The epsilon chain of ATP synthase from Actinomycetota posed a mixed chemical problem. At the site considered here, its strands displayed hydrophobic side chains among polar and charged ones, so a binder had to cover a greasy surface while accommodating groups that need water or a hydrogen-bonding partner. The binder was a nanobody of 119 residues.

Target sequence: MATPFRVDVVSPDATVWSGDAEMVVANTPEGQLGIMANHEPLMATLRTGAVVVKGADGRTAVIGVNGGFLQVVDNRVTLLTDRAEISESDDRTVAAKLAETLEADEQEHAAESASSPGGGDAERE

Starting nanobody: QVQLVESGGGLVQPGGSLRLSCAASGSISYIYGIGWYRQAPGEQRESVASMNDLGSTYYADSVKGRFTISRDNAKNTVALQMNSLKPEDTAVYYCHAIILTSKRIREYWGQGTQVTVSS

All structures and effects described here came from computational prediction, and none was measured. Residues are numbered sequentially along each chain, without an antibody numbering scheme. Each variant was made from, and compared with, the best design so far, called the reference. Substitutions always refer to the binder.

## Variant 1: R106V

R106V, in CDR3, was predicted to be strongly deleterious. The binder's Arg106 had formed a salt bridge with target Asp82, and with valine there the nanobody could not be placed reliably. A short, uncharged side chain cannot pair with a carboxylate, so losing the bridge was a likely cause. The starting design remained the reference.

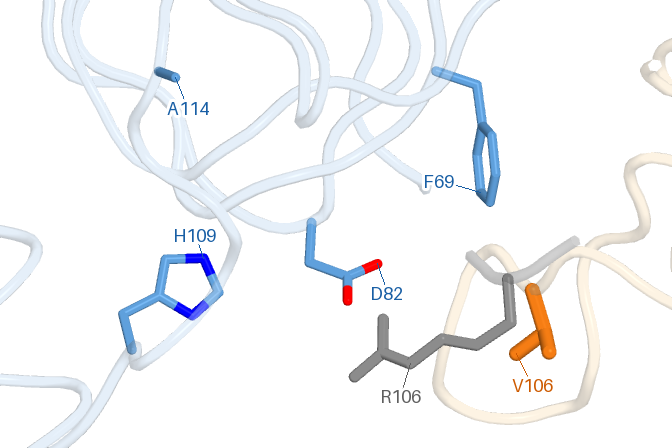
R106V is shown near target Phe69, Asp82 and His109, with the old side chain in gray, the new one in orange and target residues in blue. Here and below, any dashes link polar atoms that lie close in one sampled model; the text counts only contacts that most of the models share.

## Variant 2: Y32P

With Y32P in CDR1, the modelled interface deteriorated sharply. The tyrosine had rested against target Val10 and Leu80, whereas the proline variant had no dependable binding pose. Proline both removes the aromatic ring and restricts the backbone, and either change could have been responsible. Tyrosine was kept.

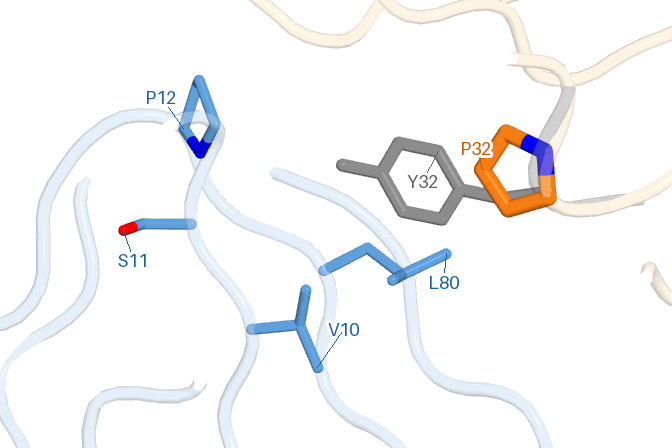
Y32P is overlaid on the reference pose beside target Val10, Ser11, Pro12 and Leu80.

## Variant 3: L100A

The CDR3 substitution L100A was predicted to improve binding. Leucine had packed against target Pro12, which alanine only grazed. Elsewhere, however, binder Arg104 gained contact with target Asp82, and binder Ile105 with target Ser11. The smaller side chain may have let neighbouring parts of the loop settle closer. This variant became the reference.

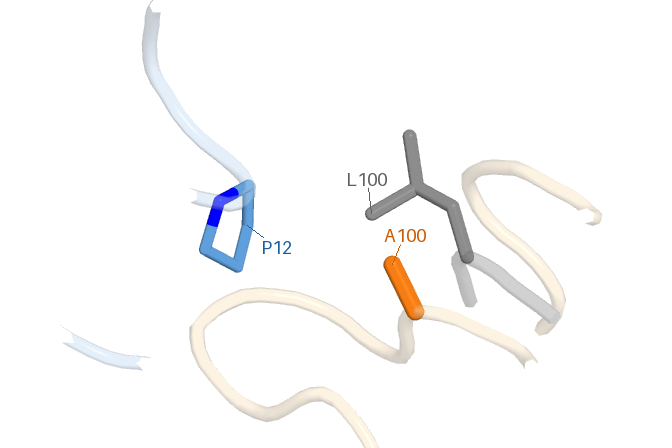
L100A is shown next to target Pro12.

## Variant 4: R104P

Predicted affinity was much lower with R104P. The CDR3 arginine had lain against target Asp82, and after the substitution no convincing complex emerged. Besides removing that side chain, proline may have distorted the backbone next to binder Ile105, whose main chain hydrogen-bonded to the same aspartate. The substitution was dropped.

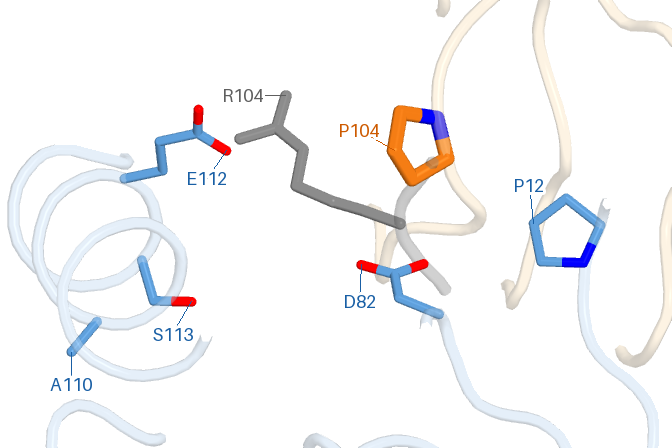
R104P appears with target Pro12, Asp82 and Glu112.

## Variant 5: K103V

K103V was predicted to impair binding severely and was not retained. This CDR3 lysine had made only glancing contact with the target's Pro12, Asp82 and Glu106, yet the valine variant's position on the target was uncertain. Such slight contacts did not explain the loss. A β-branched residue may have suited the loop poorly, or the positive charge may have helped near an acidic surface.

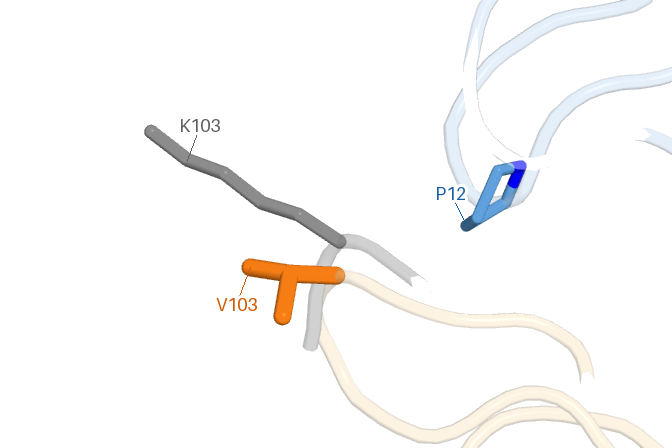
K103V is drawn beside target Pro12.

## Variant 6: Y58V

The modelled interface improved with Y58V in CDR2. Tyrosine had contacted target Pro41, while valine met both Pro41 and Val73. The pose shifted, and binder Arg104 lost its packing against target Asp82. A compact aliphatic group plausibly fitted this hydrophobic spot better than a long phenolic one. The reference now carried Y58V/L100A.

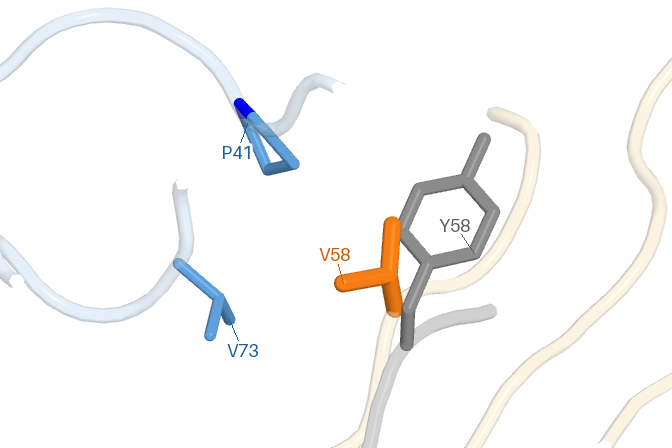
Y58V is shown with target Pro41 and Val73.

## Variant 7: E107Q

E107Q, in CDR3, was predicted to be roughly neutral. Glutamate and glutamine both leaned on target Phe69. The two have nearly the same shape, which suggested that this contact depended little on the negative charge. The reference kept its glutamate.

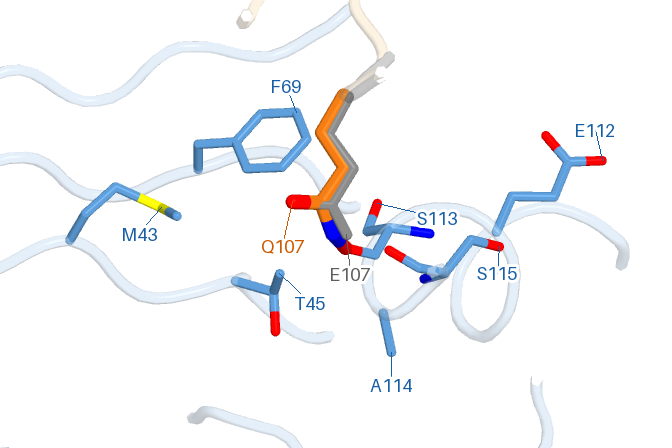
E107Q is shown with the reference binder laid onto the new pose, near target Met43, Thr45 and Phe69.

## Variant 8: Y32V

Y32V lowered predicted affinity greatly. The ring that had covered target Val10 and Leu80 was gone, and no reliable pose remained. Valine is hydrophobic and lacks proline's backbone ring, so the result pointed to a need for tyrosine's reach or flat surface. The reference was unchanged.

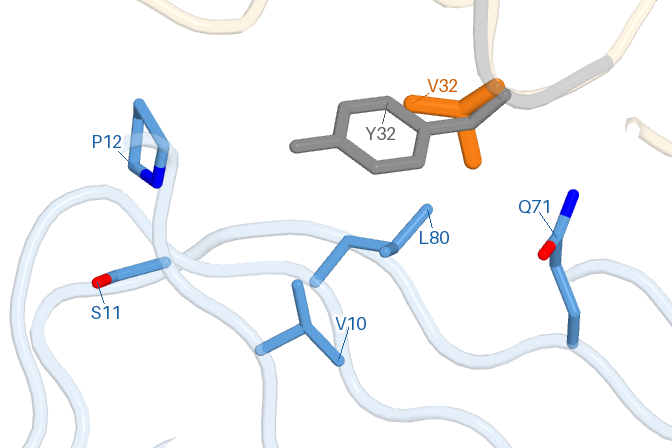
Y32V is superimposed on the reference pose near target Val10, Gln71 and Leu80.

## Variant 9: I98V

I98V, which removed one methyl group from CDR3, was predicted to be highly deleterious. In the reference, isoleucine packed against target Phe69, and valine contacted both Phe69 and Met43. These contacts did not account for the outcome, although the smaller residue may have filled the space less snugly. Isoleucine stayed.

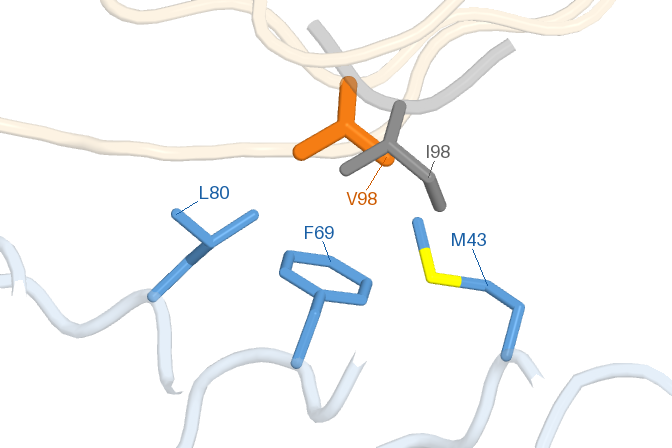
I98V is drawn among target Met43, Phe69 and Leu80.

## Variant 10: Y32F/R106K

Together, Y32F/R106K made the modelled interface deteriorate markedly, and neither was kept. Phenylalanine preserved the packing on target Val10 and Leu80. Lysine, though still positive, did not reproduce arginine's salt bridge to target Asp82 and merely brushed target Phe69. The lost bridge was the more visible explanation, but a cost from removing the tyrosine hydroxyl could not be separated from it.

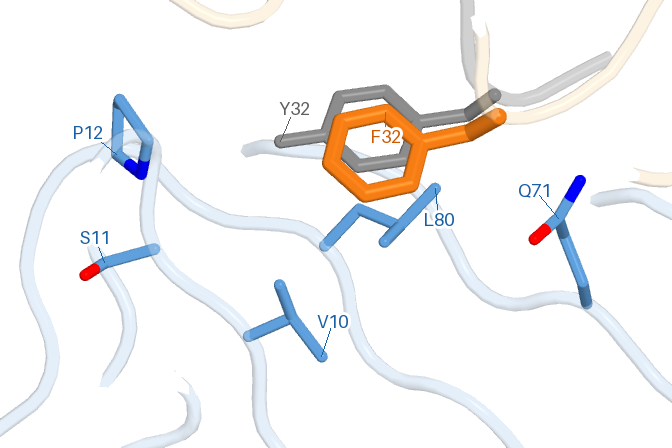
Y32F is shown with target Val10, Gln71 and Leu80.

## Variant 11: Y32I

Y32I was predicted to impair binding greatly. In place of tyrosine's contacts with target Val10 and Leu80, there was no well-defined arrangement of the two proteins. Isoleucine offers more hydrophobic bulk than valine, so this strengthened the inference that shape mattered as well as hydrophobicity. The reference retained tyrosine.

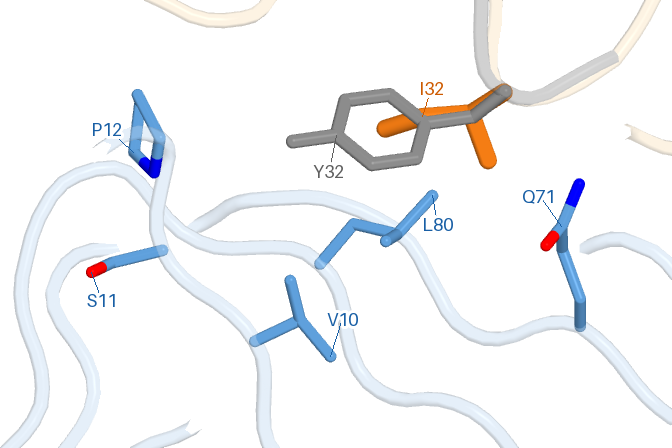
Y32I is laid onto the reference pose beside target Val10, Pro12 and Leu80.

## Variant 12: G33I/L54R

The pair G33I/L54R was predicted to be beneficial. In CDR1, glycine had scarcely reached target Gln71, whereas isoleucine packed against both Gln71 and Met43. In CDR2, leucine had only skimmed target Arg76, and the new arginine lay against it, bringing two positive charges close. Binder Asn52 also gained a hydrogen bond to target Gln71.

Filling the space left by glycine could have buried more hydrophobic surface, and arginines can stack despite their repulsion. Neither substitution was tested alone, so their contributions remained unresolved. Both entered the reference.

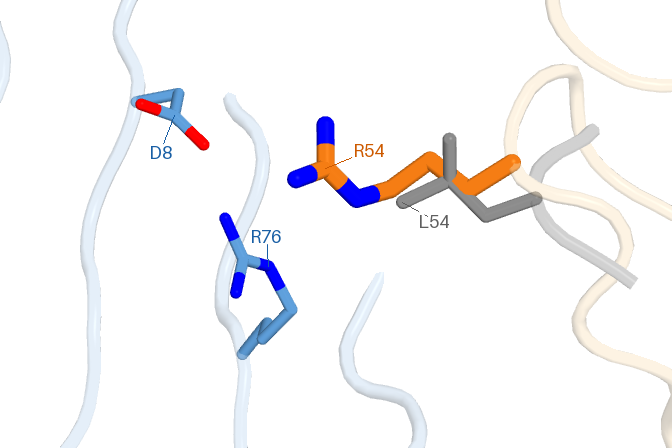
L54R is shown near target Asp8 and Arg76.

## Variant 13: R104H

Predicted affinity was about the same with R104H. The arginine by now had only marginal contact with target Pro12, Asp82 and His109, while histidine packed against Asp82 and hydrogen-bonded to it. A new hydrogen bond need not bring a net gain, since its partners must give up bonds to water, and that may have applied here. Histidine was not adopted.

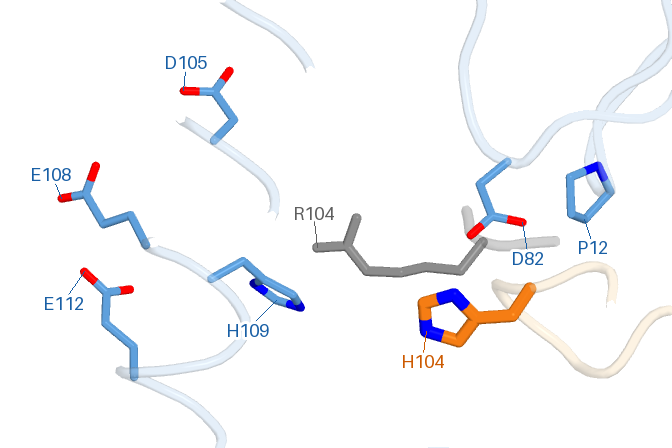
R104H appears with target Pro12, Asp82 and His109.

## Variant 14: S56L/K103G

With S56L/K103G, the modelled interface deteriorated severely. The CDR2 serine had touched target Val73 and hydrogen-bonded to target Asp74, while the CDR3 lysine had lain at the fringe of target Pro12 and Asp82. The variant yielded no trustworthy pose. Leucine lacks serine's hydroxyl, and glycine removes a charge and loosens the backbone, so either or both could have been at fault. Both were discarded.

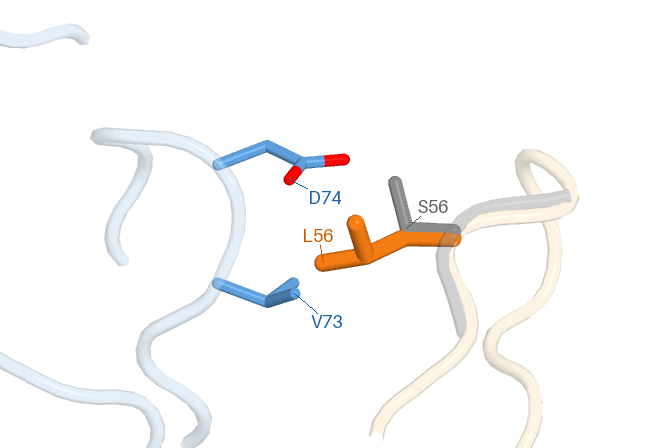
S56L is overlaid on the reference pose next to target Val73 and Asp74.

## Variant 15: Y32V

Y32V, now beside the binder's new Ile33, was again predicted to be strongly deleterious. Without tyrosine lying on target Val10 and Leu80, the binding pose was once more unresolved. The added packing next door apparently could not replace the ring, and the reference stood.

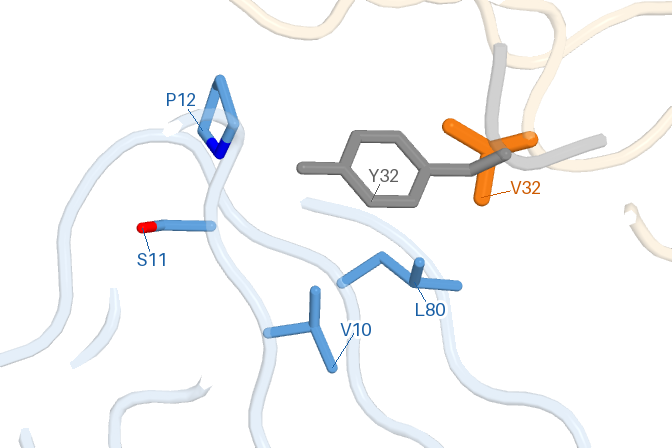
Y32V is placed on the reference pose with target Val10, Ser11, Pro12 and Leu80.

## What the predictions favored

The best design was variant 12, carrying G33I/L54R/Y58V/L100A. Its interface was modelled with confidence, and its predicted affinity was much higher than that of the starting nanobody.

Final nanobody: QVQLVESGGGLVQPGGSLRLSCAASGSISYIYIIGWYRQAPGEQRESVASMNDRGSTVYADSVKGRFTISRDNAKNTVALQMNSLKPEDTAVYYCHAIIATSKRIREYWGQGTQVTVSS

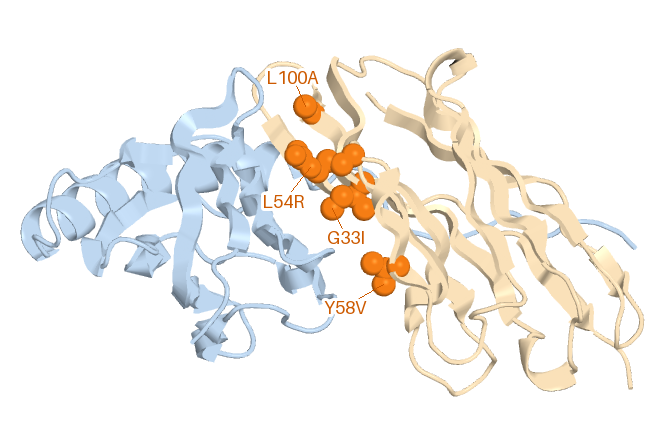
The final complex is shown with the target in pale blue, the binder in pale orange and the side chains that differ from the start as orange spheres.

Over the hydrophobic strands, the predictions favored binder Tyr32 on target Val10 and Leu80, and binder Ile98 on target Met43 and Phe69. Binder Ile105, never varied, spanned target Ser11, Pro12, Phe69, Leu80 and Thr81. The acidic loop residues were met by polar partners: binder Arg106 for target Asp82, and binder Ser56 for target Asp74, although the serine was changed only in a pair.

Smaller side chains were favored at binder positions 58 and 100, as was the combination of Ile33 and Arg54. The binder tolerated glutamine at 107 and histidine at 104 without clear gain. The predictions argued against proline, valine or isoleucine at 32, valine at 98, 103 or 106, proline at 104, and the pairs Y32F/R106K and S56L/K103G.